Scientist: The target is a cold shock domain-containing protein: MKGTVKFFNEMKGFGFIAAEDGKEYFVHQSDLEEGLRLSEDDTVVFDVEEGDRGPKATNVKKDDSAE

The starting design is a 78-residue minibinder: SNEEEEDEELLEEIIDELQRLINILNEARGENRKLISSIVSEFFKKVSSAPPEDYKELKKELRERVFYLRARVKKENQ

Predicted starting complex, target first:
């Protein structure tokens, strides 16, 4: 799934993504690809995982259309 | 320090409430969705900038807001 980072705080390790399906997804820094740093307006790809507190973004990577 | 461990537990609880806010936003529509979207952004910024001594009050405020917004969305979706 693709989306745009709406907010991310590196020090406290949380944020959320506005996704292409019209929904927002919570993201924790432990669910980012190793070494990835997010900023507002970054385009990302991610999986949706069902958690105890509802769906969340996992396996988050920067959307790089050049492979 | 022991104080840092307590602060991290409070922060984790606050972050859990933020996740609940996101889920409420996803259930909201129309004018409620616009309102809740701005509230979500406001709280994410507030939690981001809050010093640890504010965490207890911030957790209380956030839990009350989650409860209120949950009820508002449930009523609107009927």
């Amino acid at each position: 799934m693709k989306g745009t980072v709406k907010f991310f705080n590196e020090m406290k390790g949380f944020g959320f993504i506005a996704a292409e399906d019209g929904k927002e997804y919570f993201v924790h820094q432990s669910d980012l690809e190793e070494g990835l740093r997010l900023s507002e307006d970054d385009t990302v790809v991610f999986d949706v995982e069902e958690g105890d507190r509802g769906p969340k973004a996992t396996n988050v990577k920067k959307d790089d259309s050049a492979e | 320090s022991n104080e840092e461990e307590e602060d991290e537990e409070l922060l984790e609880e606050i972050i859990d409430e933020l996740q609940r806010l996101i889920n409420i936003l996803n259930e909201a529509r129309g004018e409620n969705r616009k309102l809740i979207s701005s509230i979500v952004s406001e709280f994410f910024k507030k939690v981001s900038s809050a010093p640890p001594e504010d965490y207890k009050e911030l957790k209380k405020e956030l839990r009350e807001r989650v409860f209120y917004l949950r009820a508002r969305v449930k009523k609107e979706n009927q």

Where do they meet?

Colleague: On the target's strands, where F7, F14, F16 and F26 form an aromatic patch, and on the neighbouring loops carrying K12 and R53. The binder lays its first two helices across this surface. All structures and outcomes here are computed predictions, with no lab measurement behind them.

Scientist: Each step is compared with the best design so far. What does D16→E do in the binder's first helix?

Colleague: Predicted binding is essentially unchanged. Both acids lie against target R53 and form a salt bridge with it, so the extra length seems to add nothing. D16 stays.

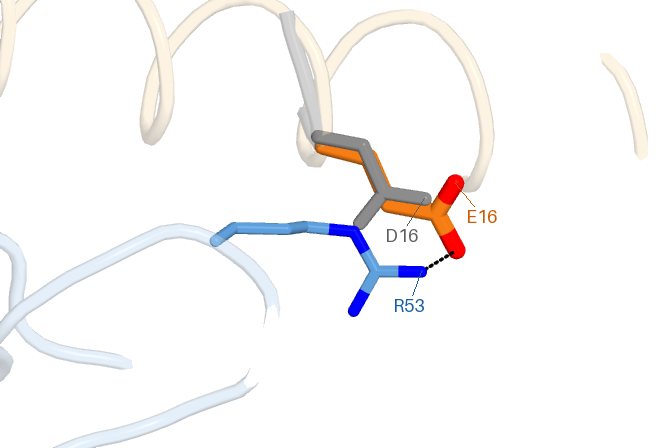
D16→E beside target R53, with the old side chain gray, the new one orange and target residues blue, as in all the close-ups. Here and below, any dashes link polar atoms that lie close in one sampled model; a bond that most other predictions lack is treated as absent in the text.

Scientist: And I15→L, in the same helix?

Colleague: It outperforms the starting design in silico. Isoleucine touches target F14 and F26, while leucine touches only F14, but its neighbours gain. Binder L18 reaches target F26, binder Q19 hydrogen-bonds to the backbone of target G54, and binder N23 meets target P55. Moving the branch away from the backbone may let the helix settle better. This becomes the best design so far.

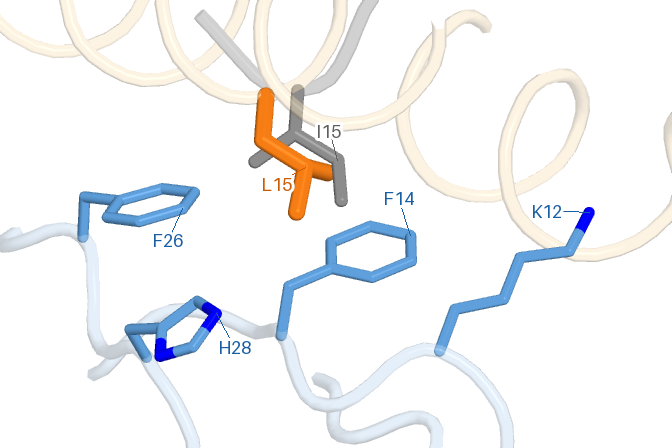
I15→L with target K12, F14, F26 and H28.

Scientist: What about L15→F, K45→F and A50→D together?

Colleague: The predicted effect is neutral. F15 extends beyond target F14 to F26 and H28, but binder Q19 loses its bond to target G54. Position 45, in the second helix, only grazes target F7 either way, and loop position 50 keeps its backbone bond to target K12. Gains and losses may cancel, and none of these substitutions is kept.

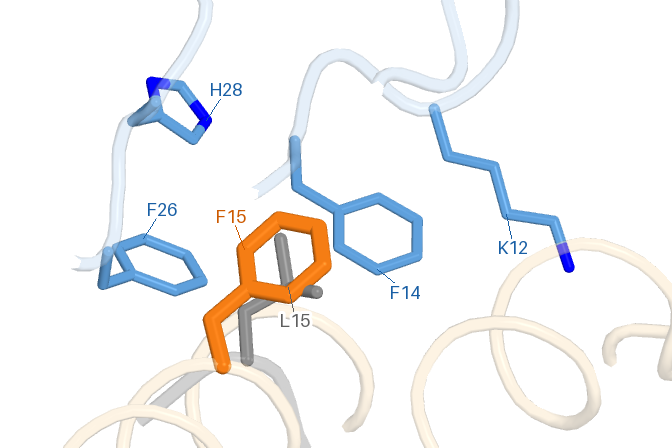
L15→F with target K12, F14, F26 and H28.

Scientist: How does F44→M fare in the second helix?

Colleague: The modelled interaction gets weaker. Binder F44 sits amid target F7, F14, G15, F16 and F26. Methionine loses G15 and F26, while binder V40 and S48 also lose packing. A flexible chain, though hydrophobic, probably fills this aromatic patch less well than a broad ring. F44 stays.

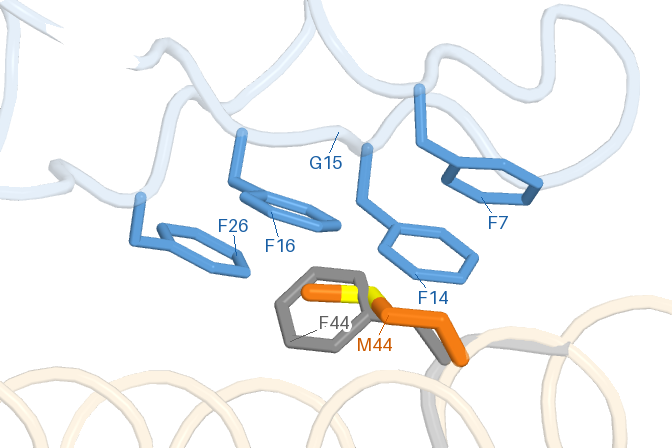
F44→M among target F7, F14, G15, F16 and F26.

Scientist: Suppose D16→E, I22→P and F44→S come together?

Colleague: They are predicted to impair binding severely and are discarded. E16 keeps the salt bridge and is neutral alone, so suspicion falls on the others. Little S44 reaches only target F7. P22 loses target Y25, and proline may distort the first helix because it lacks a backbone hydrogen-bond donor. This step cannot apportion the damage.

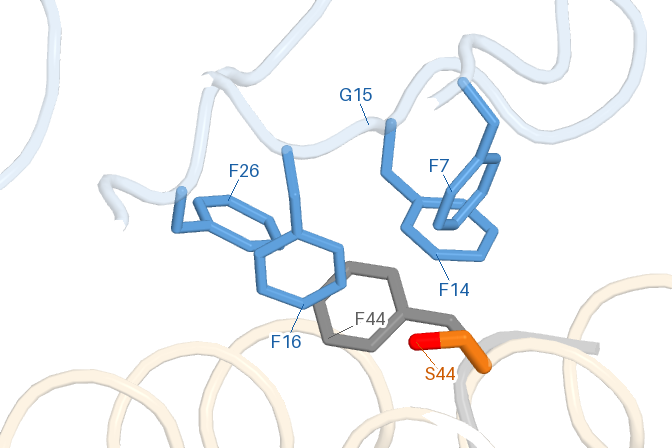
F44→S among target F7, F14, G15, F16 and F26.

Scientist: What happens with N23→G, in the first helix?

Colleague: It is predicted to strengthen binding. Asparagine rests on target G54 and P55, whereas glycine scarcely reaches P55. However, binder Q19 now packs against target G54, and binder R20 forms a backbone-to-backbone hydrogen bond with target R53. Removing the side chain plausibly lets that loop come closer. G23 joins L15 in the best design so far.

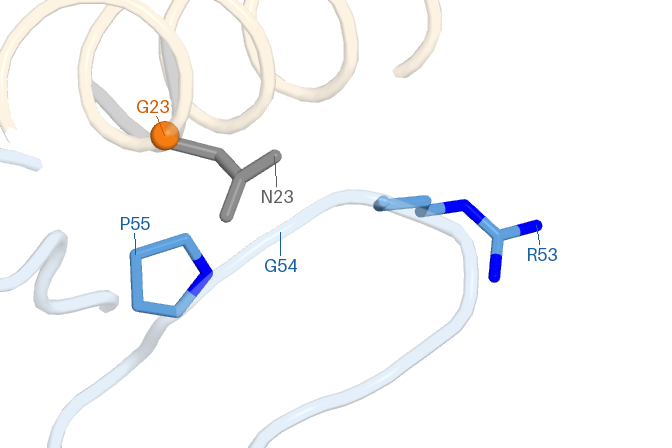
N23→G beside target R53, G54 and P55.

Scientist: And E57→R, in the third helix?

Colleague: The modelled interaction holds level. Neither side chain makes lasting contact with the target, which probably explains why reversing the charge goes unnoticed. E57 stays.

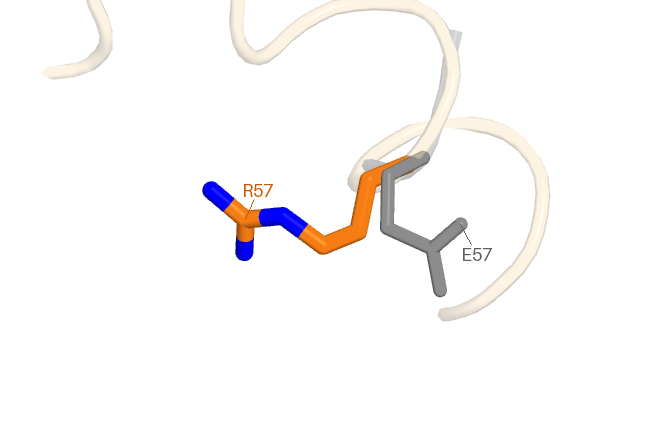
E57→R, with no target residue close enough to be drawn.

Scientist: What comes of L15→V, V47→D and S48→W?

Colleague: The predicted effect is strongly negative. V15 trades target F14 for F26. At the end of the second helix, V47 packs on target F14 and its backbone bonds to target K12, while D47 does neither. W48 touches target K12 and F14 but gives up serine's hydrogen bonds and its packing on target F7 and N9. Binder A50 loses its bond to K12 too. Charge and bulk may dislodge this corner, though no single substitution can be blamed. All are dropped.

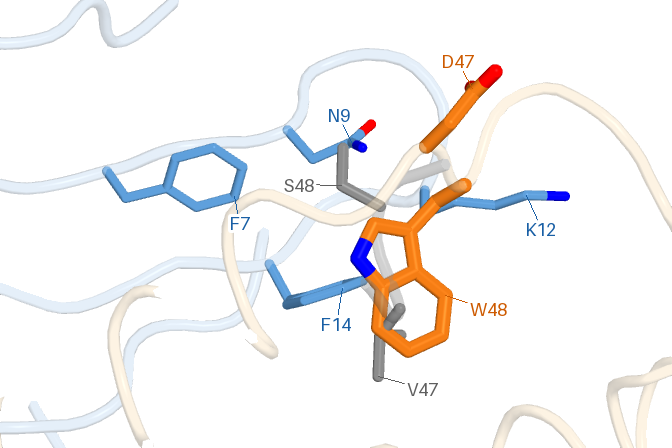
S48→W and V47→D with target F7, N9, K12 and F14.

Scientist: How about I24→V, N32→L and S48→A?

Colleague: Together they are predicted to improve binding. Positions 24 and 32, in the first and second helices, have no steady contact with the target before or after. A48 gives up serine's hydrogen bond to target N9, but keeps the backbone bond to target K12 and adds packing on F14. Binder I22 also reaches target P55. A small nonpolar group may suit the edge of the aromatic patch, but the other substitutions could contribute through the binder's fold. All three enter the best design so far.

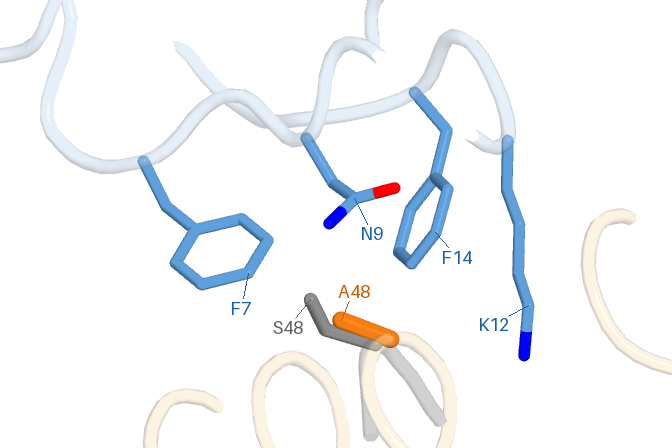
S48→A with target F7, N9, K12 and F14.

Scientist: What do Q19→D, R20→V and Y55→R do?

Colleague: That combination underperforms in silico and is set aside. The shorter D19 loses glutamine's contact with target K56 and its bond to the G54 backbone. V20 still touches target R53 but lacks the backbone bond. In the third helix, Y55's hydrogen bond to target K12 gives way to a positive charge near that lysine. Any of these could contribute.

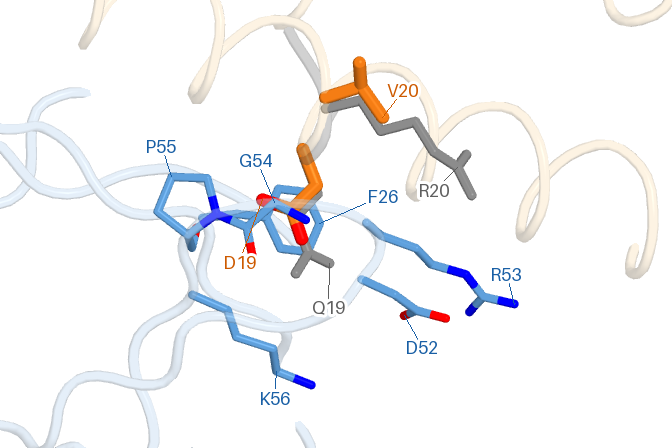
Q19→D and R20→V with target F26, D52, R53, G54, P55 and K56.

Scientist: And I22→R on its own?

Colleague: The modelled interaction gets much weaker. Arginine gains a salt bridge with target E24 but loses isoleucine's contacts with target Y25 and P55. Binder L25, V40 and F44 each lose some packing as well. The charge pair apparently cannot repay the disturbance to a snug hydrophobic fit, so I22 stays.

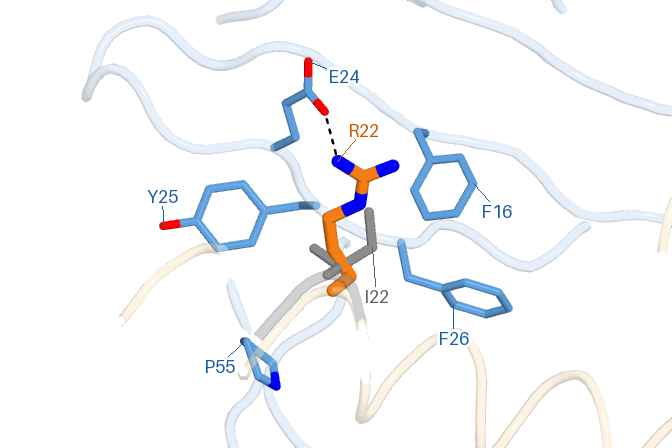
I22→R with target F16, E24, Y25, F26 and P55.

Scientist: What about A50→R, in the loop?

Colleague: It performs about the same in silico. The hydrogen bond to target K12 comes from the binder's backbone, which alanine and arginine supply alike, as aspartate does. A50 is retained.

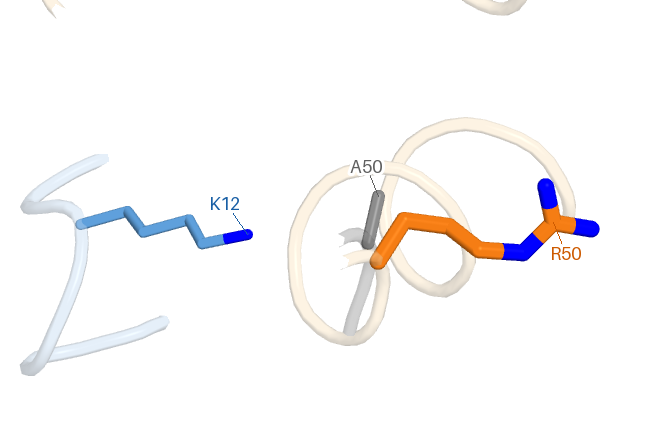
A50→R beside target K12.

Scientist: What does K45→F do by itself?

Colleague: Predicted binding hardly moves. Lysine lies against target F7, and phenylalanine merely brushes it. Being near an aromatic residue evidently does not guarantee useful stacking. K45 stays.

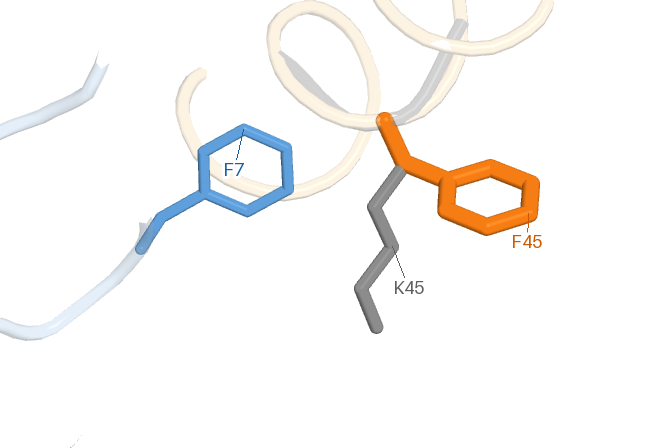
K45→F beside target F7.

Scientist: How do Q19→Y, R20→G and Y55→L fare?

Colleague: They are predicted to weaken binding sharply. Y19 touches the same target residues as glutamine but lacks the bond to the G54 backbone. G20 loses target R53, and L55 loses target K12. Binder E12 gains a salt bridge with target R53, yet binder L11, D16 and L18 all lose packing. The hold on both target loops seems to suffer, though the causes cannot be separated. None is kept.

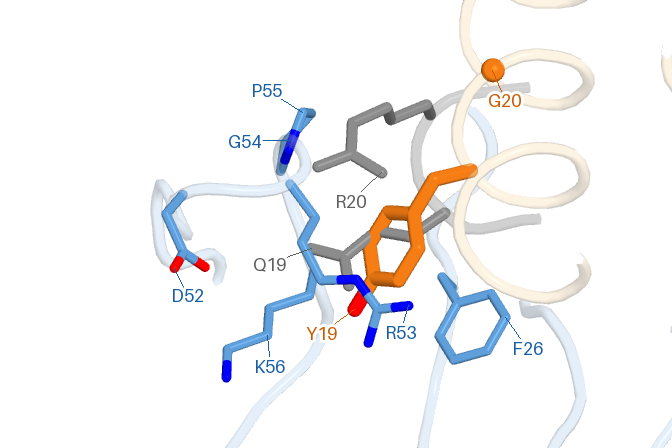
Q19→Y and R20→G with target F26, D52, R53, G54, P55 and K56.

Scientist: And F44→K?

Colleague: The predicted effect is negative. Lysine forms a salt bridge with target E24, but of the aromatic patch it touches only F16. New hydrogen bonds appear along the binder's first helix, apparently too little to replace the ring's broad contact. F44 remains.

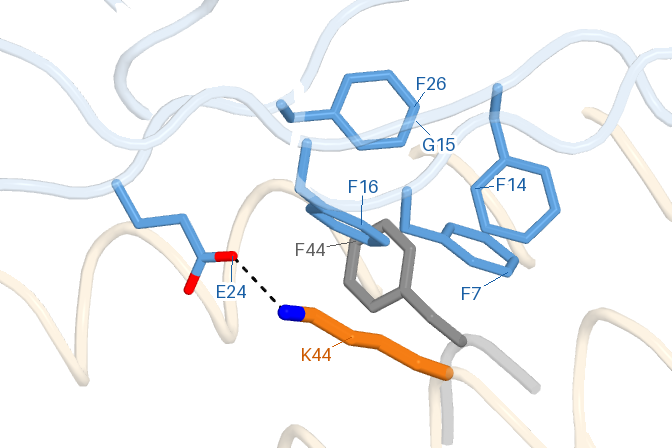
F44→K with target F7, F14, G15, F16, E24 and F26.

Scientist: What happens with K45→R?

Colleague: There is no appreciable predicted change. Arginine lies against target F7 as lysine does, and with phenylalanine also neutral, this position looks tolerant. K45 stays.

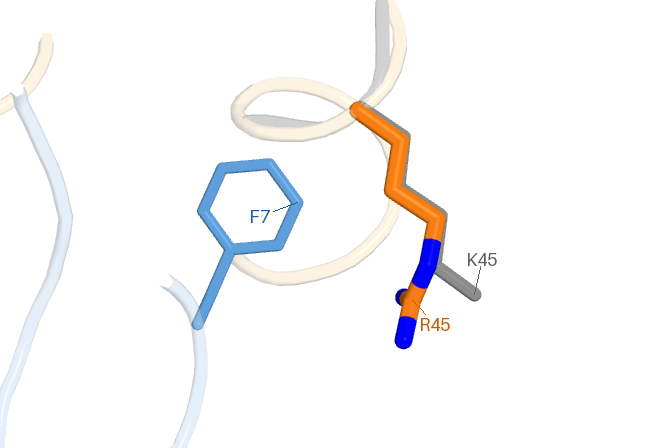
K45→R beside target F7.

Scientist: And R20→H?

Colleague: The modelled interaction is about as strong as before. Histidine relieves the like-charge proximity to target R53, while still touching it and hydrogen-bonding to its backbone. That repulsion may therefore cost little. R20 is kept.

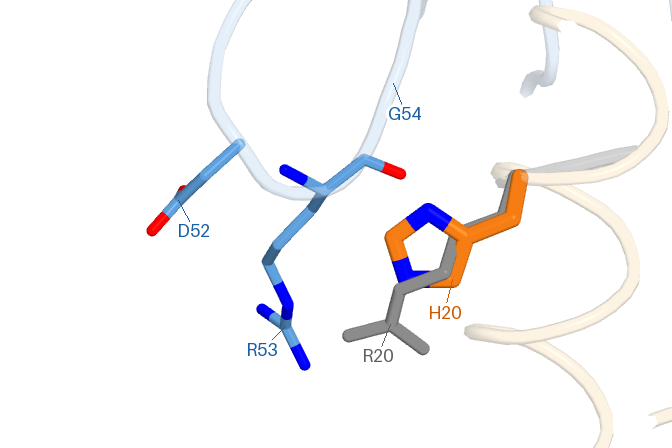
R20→H beside target D52, R53 and G54.

Scientist: Which design comes out best overall?

Colleague: The one carrying I15→L, N23→G, I24→V, N32→L and S48→A. It far outperforms the starting design in silico, and its interface is predicted with confidence.

Its sequence is: SNEEEEDEELLEEILDELQRLIGVLNEARGELRKLISSIVSEFFKKVASAPPEDYKELKKELRERVFYLRARVKKENQ

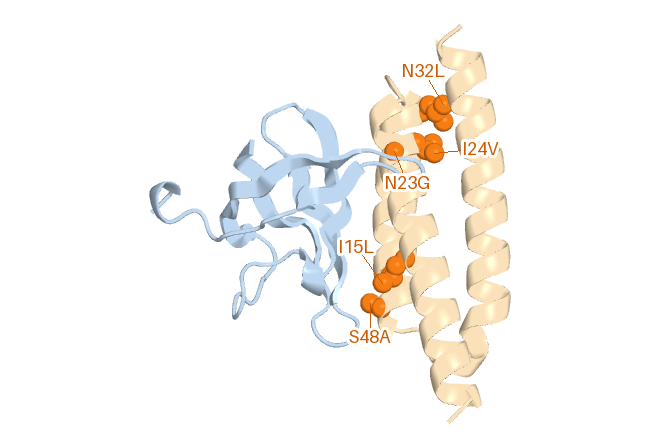
The whole final complex, with the target pale blue, the binder pale orange and side chains that differ from the start as orange spheres.

Scientist: So what does this target want from a binder?

Colleague: The predictions favor hydrophobic cover for its aromatic patch: phenylalanine at binder position 44 and isoleucine at 22, supported by L15, L18, V40 and V47. They favor making room for the target's R53 loop with glycine at binder position 23. A small residue also appears to suit 48, though that evidence comes from combined substitutions.

Around this core, the favored design holds target R53 with an acid at 16, and bonds to the same loop's backbone through Q19 and residue 20. It holds target K12 through Y55 and the backbone at 47, 48 and 50. Binder positions 45, 50 and 57 tolerate the alternatives tried.

The predictions argue against trading packing at 22 or 44 for a salt bridge, or giving up the ring at 44. Less certainly, they also argue against proline at 22, charge at 47, bulk at 48, and substitutions that strip the hydrogen bonds to the target's loops.